The starting design was an antibody Fv modelled against a YqcC family protein from Anaerobiospirillum, with both its heavy chain (HC) and light chain (LC) on the target. All structures and binding effects described here were computed with a model, and none was measured.

Target sequence: MSKHHQHKKQHDRKAIAEHLQQLEDELHALELWGGSAKRPSDQVLAQLSPMGINEIEFHEWLEYVLVERFRELLEQELPLPDYMLVHTYAQEVYRGEWGKYRKLIGILQELDKLISIREAEQK

Starting design: VH: EVQLVQSGAEVKKPGSSVKVSCKASGYIFTKFIMHWVRQAPGQGLEWIGEIIPEEETANYNQKFKDRATLTVDKSTSTAYMELSSLRSEDTAVYYCARENGPFFSMGELGIWGQGTLVTVSS VL: DIQMTQSPSSVSASVGDRVTITCKASQGIYIYVAWYQQKPGKSPKLLIYALGNLASGVPSRFSDSGSGTDFTLTISSLQPEDFATYFCQQTLSLPLTFGGGTKVEIK

Numbering is sequential along each chain, and residues without an HC or LC label belong to the target. In CDR-H3, HC Pro102 lay against Pro50, HC Phe103 against Trp61, HC Phe104 against Arg69 and HC Met106 against Leu80 and Pro81, with HC Pro102 itself making its steady contact with the adjacent Met51 and HC Phe32 covering Pro50. HC Ile33 and HC Ile52 met Tyr83, while HC Glu50 and HC Glu99 formed salt bridges with Arg118. The light chain covered Leu78 and Pro79, mostly through CDR-L1. This was the first working design, against which replacements were judged until a better one took over.

The first design carried HC Phe104Tyr, adding a hydroxyl to the ring that rested on Arg69. It was disfavored by the calculation. The tyrosine lay instead among Trp61, Leu66, Phe70 and Pro81, while HC Asn59 gained a hydrogen bond to the Glu119 backbone and HC Pro102 gained packing on Pro50. Placing a polar group in such hydrophobic surroundings may have cost more than these contacts returned.

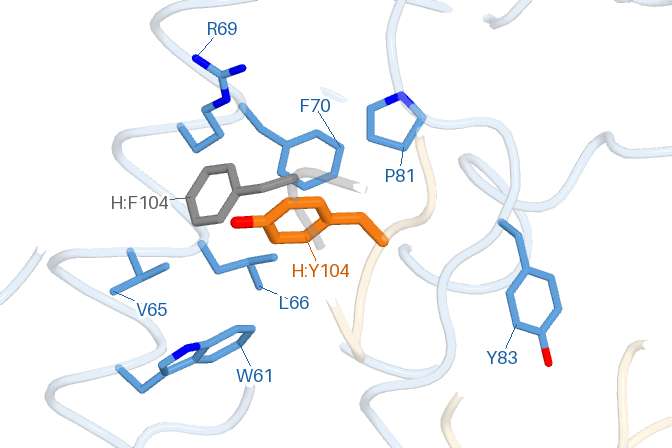
HC Phe104Tyr near Trp61, Leu66, Arg69 and Phe70, with the old binder laid onto the new pose, the old side chain gray, the new one orange and target residues blue. The close-ups each come from a single predicted structure, whose polar contacts are dashed; a bond that most other predictions lack is treated as absent in the text.

The next design combined HC Thr57Asn + HC Phe104Ile + LC Val33Ile. HC Thr57 had only grazed Ala120, HC Phe104 had rested on Arg69, and LC Val33 had made no lasting target contact. The calculation strongly favored the combination, which became the working design. HC Ile104 settled against Trp61, Phe70, Pro81 and Met84. Its neighbor HC Ser105 now packed against Tyr83, formed a backbone-to-backbone hydrogen bond with it, and hydrogen-bonded to Arg118. HC Asn57 stayed peripheral and LC Ile33 stayed off the target. A compact, branched side chain plausibly fitted the hydrophobic patch and helped seat the loop, although the three replacements share the credit.

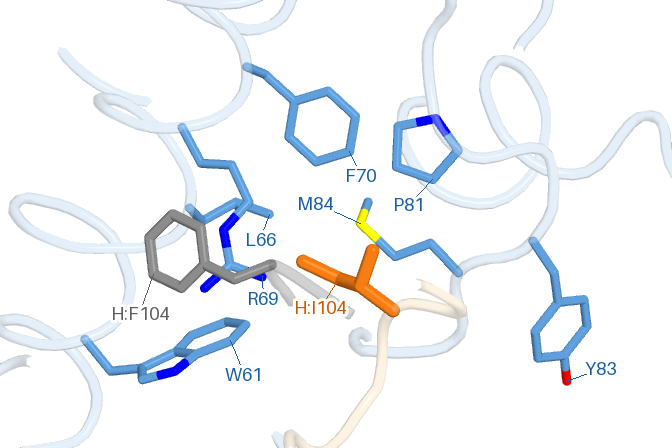
HC Phe104Ile among Trp61, Phe70, Pro81 and Met84, with the old binder laid onto the new pose.

HC Ser105Pro + HC Met106Phe + HC Gly107Ser altered the following stretch of CDR-H3, where the serine held Tyr83 and Arg118, the methionine touched Pro81 and the glycine had no regular partner. This design was strongly disfavored, and the model could not place it reliably. Proline lacks both a backbone NH and a hydroxyl, so it probably could not reproduce the serine's hydrogen bonds. The bulkier phenylalanine or the loss of glycine's flexibility could also have contributed.

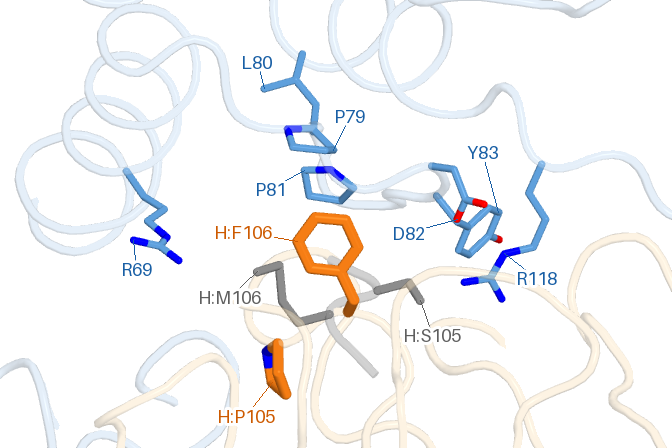
HC Ser105Pro and HC Met106Phe with Pro81, Asp82, Tyr83 and Arg118.

In HC Ile28Tyr + LC Tyr32Leu, the old isoleucine had brushed Tyr89, and the old tyrosine had lain on Pro79 while hydrogen-bonding to its backbone. The calculation disfavored the pair by a wide margin. No dependable pose emerged from which to read contacts. Leucine's side chain cannot make that hydrogen bond, a likely cost, but crowding by the new heavy-chain ring could not be excluded.

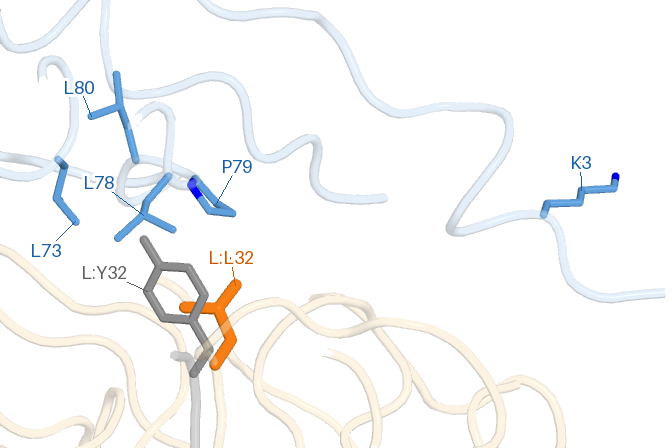
LC Tyr32Leu beside Leu78, Pro79 and Leu80.

HC Met106Leu exchanged one hydrophobic side chain for another at the contact with Pro81. It was disfavored. Leucine still touched Pro81, so the contacts did not explain the difference; perhaps the flexible, unbranched methionine followed the surface more closely.

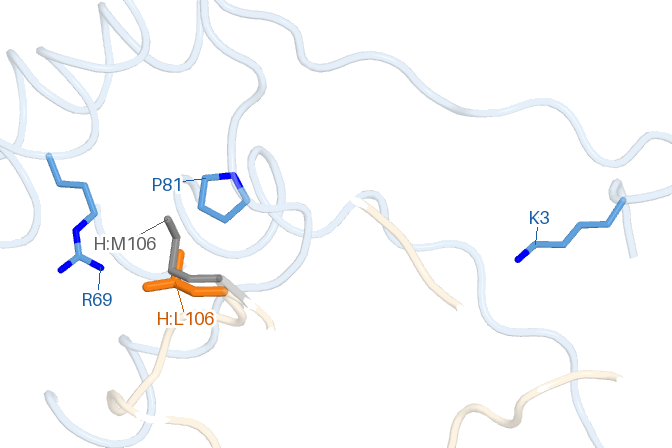
HC Met106Leu with Lys3, Arg69 and Pro81.

LC Tyr30Arg put a charged side chain where a ring had covered Leu78 and Pro79. This single replacement was heavily disfavored, leaving the binder's position uncertain. Those two nonpolar side chains offer nothing to pair with a charge, and they probably suited a flat aromatic face better.

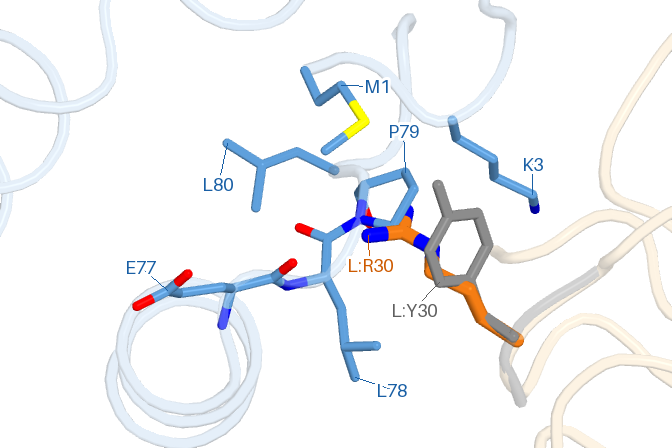
LC Tyr30Arg near Glu77, Leu78 and Pro79, with the variant laid onto the earlier design's pose.

HC Ser105Thr + LC Tyr32Asn changed two hydrogen-bonding residues, the serine at Tyr83 and Arg118 and the tyrosine at Pro79. The calculation strongly disfavored this design and gave no trustworthy arrangement of the complex. Both new residues can form hydrogen bonds, but geometry matters too: threonine's extra methyl may have crowded the loop, and asparagine may have been too short to reach Pro79. Either could account for the result.

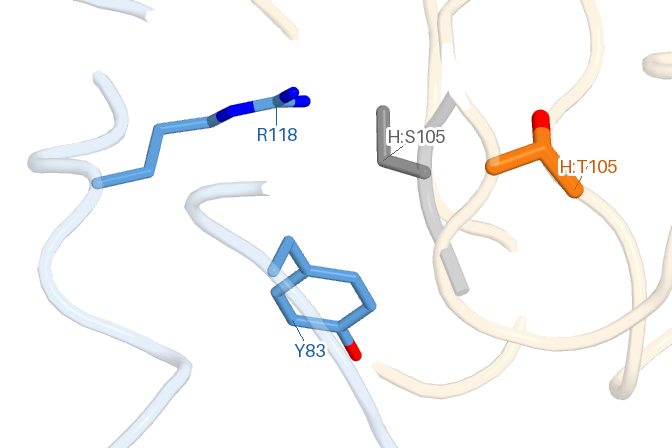
HC Ser105Thr with Tyr83 and Arg118, the variant laid onto the earlier design's pose.

HC Ile104Tyr replaced the side chain lodged against Trp61, Phe70, Pro81 and Met84. The tyrosine was disfavored by the calculation. It kept all those partners and added Leu66, yet HC Ser105 lost its packing on Tyr83. The larger, more polar side chain seemed to reach further at the expense of its neighbor's fit, a reminder that touching more residues need not improve an interface.

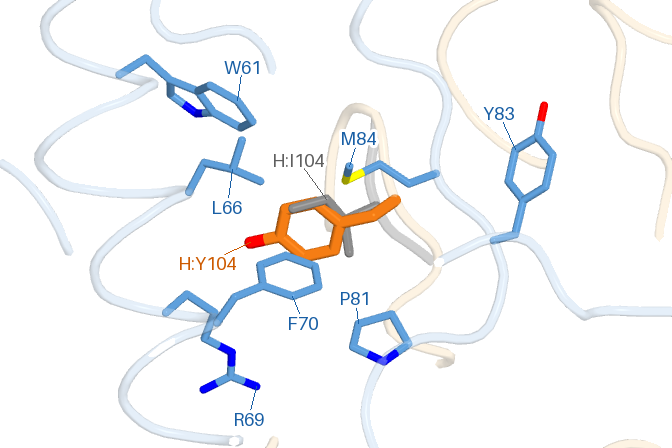
HC Ile104Tyr among Trp61, Leu66, Phe70, Pro81 and Met84.

HC Asn100Leu changed a CDR-H3 residue that only skimmed Ser49. The calculation favored it, and it was carried forward into the working design. The leucine made just a glancing contact with Leu48, but HC Phe103 now reached Phe58. The benefit may therefore have been indirect, through the shape of the loop. It came despite HC Glu54 moving close to the like-charged Glu92.

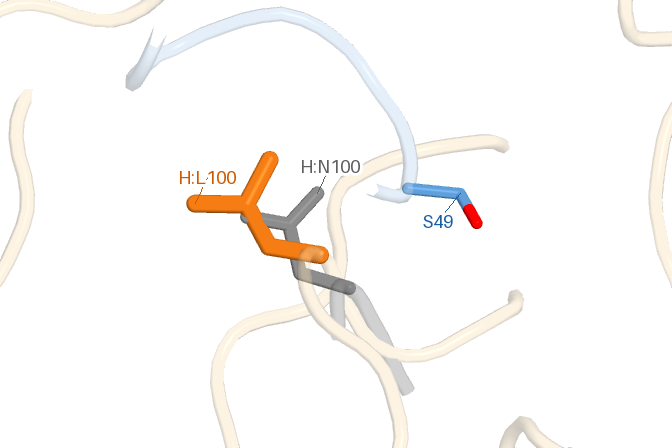
HC Asn100Leu beside Ser49.

Next came HC Lys31Ile + HC Gly107Asn. The lysine had leaned on Tyr89 and formed a salt bridge with Glu92, whereas the glycine had no steady partner. The pair was favored and became the working design. HC Ile31 kept the Tyr89 contact without the salt bridge, HC Asn107 stayed clear of the target, and HC Glu54 was no longer close to Glu92. Nonpolar packing and reduced repulsion may have outweighed the lost charge pair, though an effect of the asparagine on the loop could not be separated out.

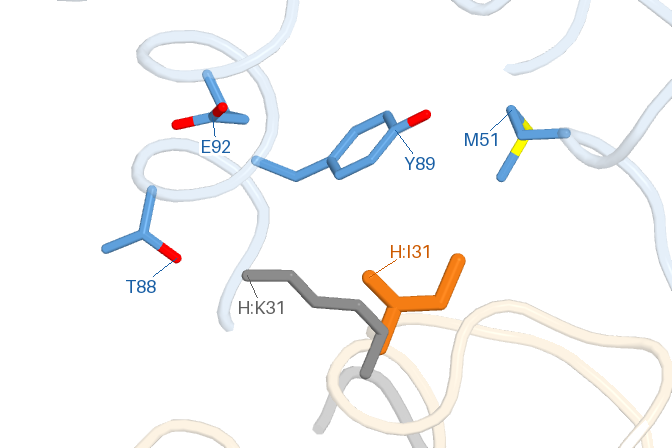
HC Lys31Ile with Thr88, Tyr89 and Glu92.

HC Ile52Met + HC Pro102Trp + HC Phe103Trp involved three contact residues. The isoleucine had touched Tyr83 and the proline Trp61. The phenylalanine had nestled among Phe58, Trp61, Leu85, Val86 and Tyr89, its backbone hydrogen-bonded to that of Leu85. The calculation disfavored the design. The binder shifted, with HC Trp102 on Met84 and Val86, HC Trp103 on Trp61 and Val65, and HC Met52 on Tyr83 and Arg118. Contacts formed around Ala120 and Glu121, but HC Ile104 left Trp61 and Pro81, and HC Glu55 left Leu85. Two adjacent tryptophans were probably too bulky for the original seating.

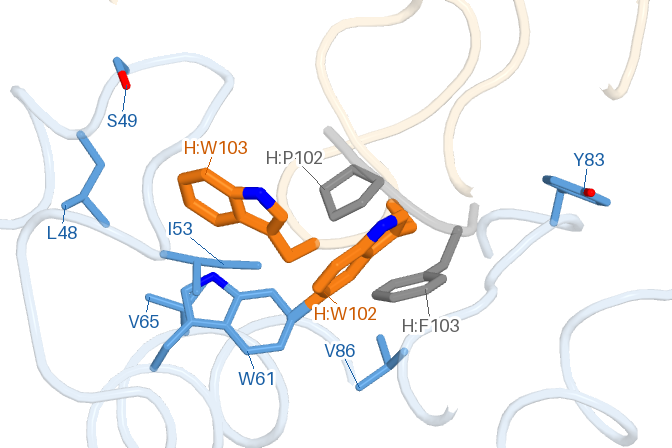
HC Pro102Trp and HC Phe103Trp near Trp61, Val65 and Val86, with the old binder laid onto the new pose.

HC Asn57Ser + HC Ser105Trp replaced a residue at the fringe of Ala120 along with the serine that engaged Tyr83 and Arg118. It was strongly disfavored. In a displaced pose, HC Trp105 and HC Ile104 both lay on Arg69, and the serine's hydrogen bonds were gone. HC Phe103 lost its backbone bond to Leu85, HC Glu55 came off that residue, and HC Ile104 left Met84. A new hydrogen bond from HC Asn107 to Arg118 evidently did not compensate. The likeliest reading is that the serine's site had no room for an indole.

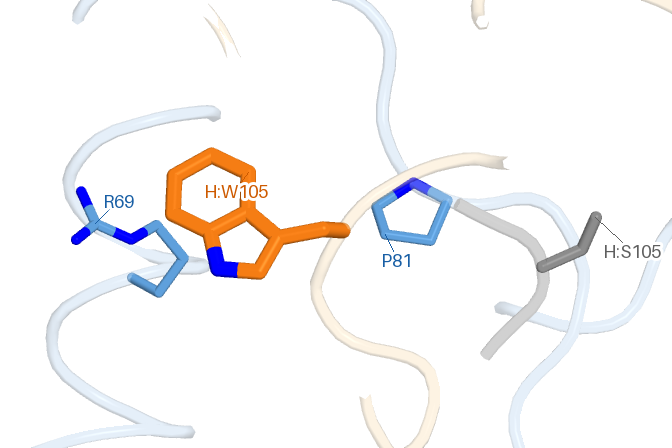
HC Ser105Trp with Arg69 and Pro81, the old binder laid onto the new pose.

LC Ile31Leu moved the branch point of a side chain resting on Leu78. The calculation neither favored nor disfavored it, so the working design stood. Leucine made the same contact, suggesting that either shape supplied enough nonpolar surface.

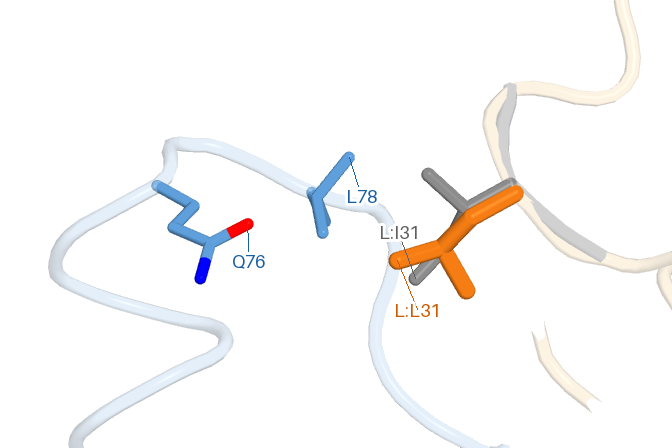
LC Ile31Leu beside Gln76 and Leu78.

HC Tyr27Phe + LC Tyr30Phe removed two hydroxyls, the first from a residue without a stable target contact and the second from the ring over Leu78 and Pro79. The outcome was essentially unchanged, and the pair was not kept. LC Phe30 covered the same residues. Taken with the arginine design, this suggested that the ring mattered there and the hydroxyl did not.

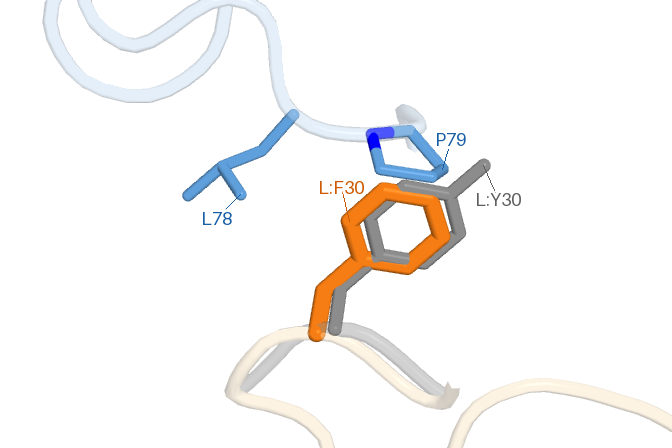
LC Tyr30Phe with Leu78 and Pro79.

HC Ile52Val trimmed one carbon from a side chain touching Tyr83. The calculation was indifferent, and isoleucine was retained. Valine still reached Tyr83, so the extra carbon apparently contributed little.

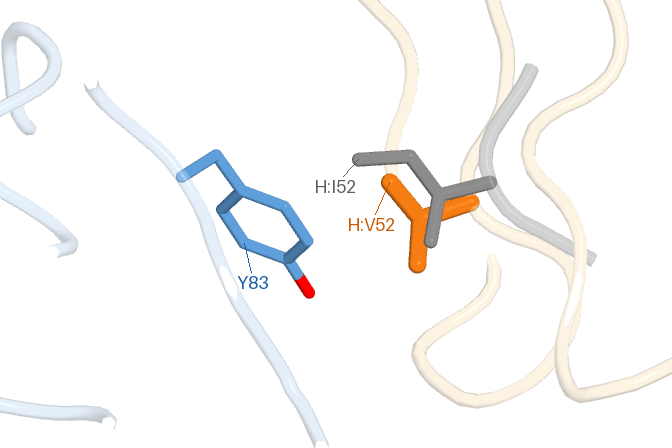
HC Ile52Val beside Tyr83.

HC Tyr27Ser + HC Phe103Ile + LC Tyr32Ile removed three aromatic rings. HC Tyr27 had no consistent partner, HC Phe103 filled the site lined by Phe58, Trp61, Leu85, Val86 and Tyr89, and LC Tyr32 held Pro79. This design was disfavored by a large margin. HC Ile103 kept the backbone bond to Leu85 and picked up Ile53, but no longer packed against Phe58 or Leu85. LC Ile32 touched Pro79 without hydrogen-bonding to it. Elsewhere HC Ile28 left Tyr89 and HC Pro102 left Trp61, while HC Asn107 gained a hydrogen bond to Arg118. Poorer filling and the missing light-chain bond were plausible causes, with their shares unknown.

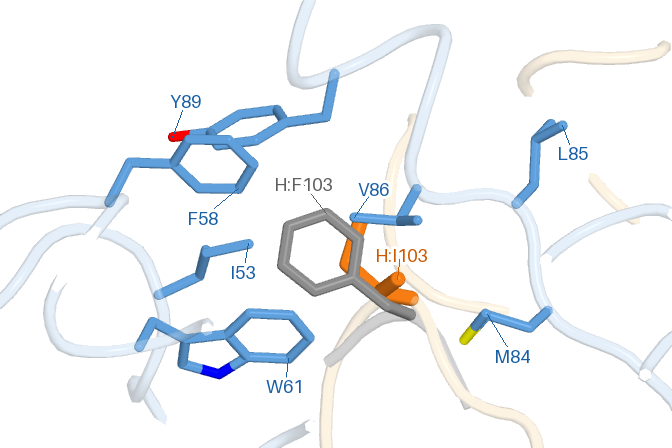
HC Phe103Ile among Ile53, Phe58, Trp61, Leu85, Val86 and Tyr89.

The best design overall thus carried HC Lys31Ile + HC Thr57Asn + HC Asn100Leu + HC Phe104Ile + HC Gly107Asn + LC Val33Ile. The calculation strongly favored it over the start and predicted its interface with confidence.

Final design: VH: EVQLVQSGAEVKKPGSSVKVSCKASGYIFTIFIMHWVRQAPGQGLEWIGEIIPEEENANYNQKFKDRATLTVDKSTSTAYMELSSLRSEDTAVYYCARELGPFISMNELGIWGQGTLVTVSS VL: DIQMTQSPSSVSASVGDRVTITCKASQGIYIYIAWYQQKPGKSPKLLIYALGNLASGVPSRFSDSGSGTDFTLTISSLQPEDFATYFCQQTLSLPLTFGGGTKVEIK

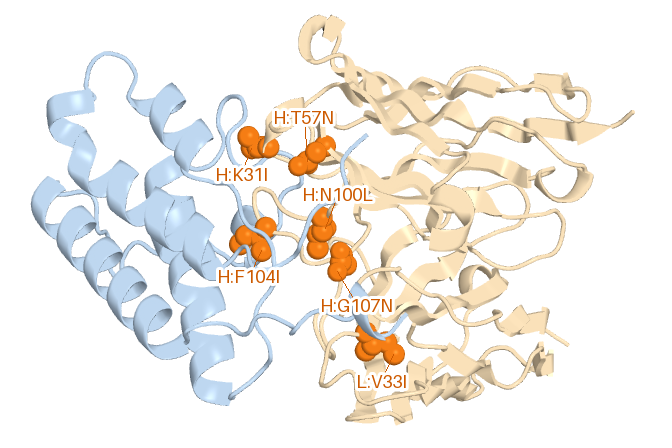
The whole final complex, with the target pale blue, the binder pale orange and the side chains that differ from the start as orange spheres.

Against this target, the predictions favored a CDR-H3 that combined hydrophobic packing with backbone hydrogen bonds to Tyr83 and Leu85. That meant phenylalanine at HC 103 against Phe58, Trp61 and Tyr89, compact isoleucine at HC 104 against Trp61, Phe70, Pro81 and Met84, small serine at HC 105 for Tyr83 and Arg118, and methionine over leucine at HC 106. Leucine was preferred to asparagine at HC 100. Around this core, the best design had HC Ile31 on Tyr89 and HC Glu50 paired with Arg118. At Leu78 and Pro79, the predictions favored an aromatic ring at LC 30 and designs that kept the hydrogen-bonding tyrosine at LC 32, while LC 31 and HC 52 each accepted a similar aliphatic residue.

The clearest things to avoid, for predicted binding, were tyrosine at HC 104 and arginine at LC 30. Every design that replaced HC Phe103, HC Ser105 or LC Tyr32 was also disfavored, though always alongside other replacements, so the safest course was to preserve those three and keep extra bulk out of the CDR-H3 tip.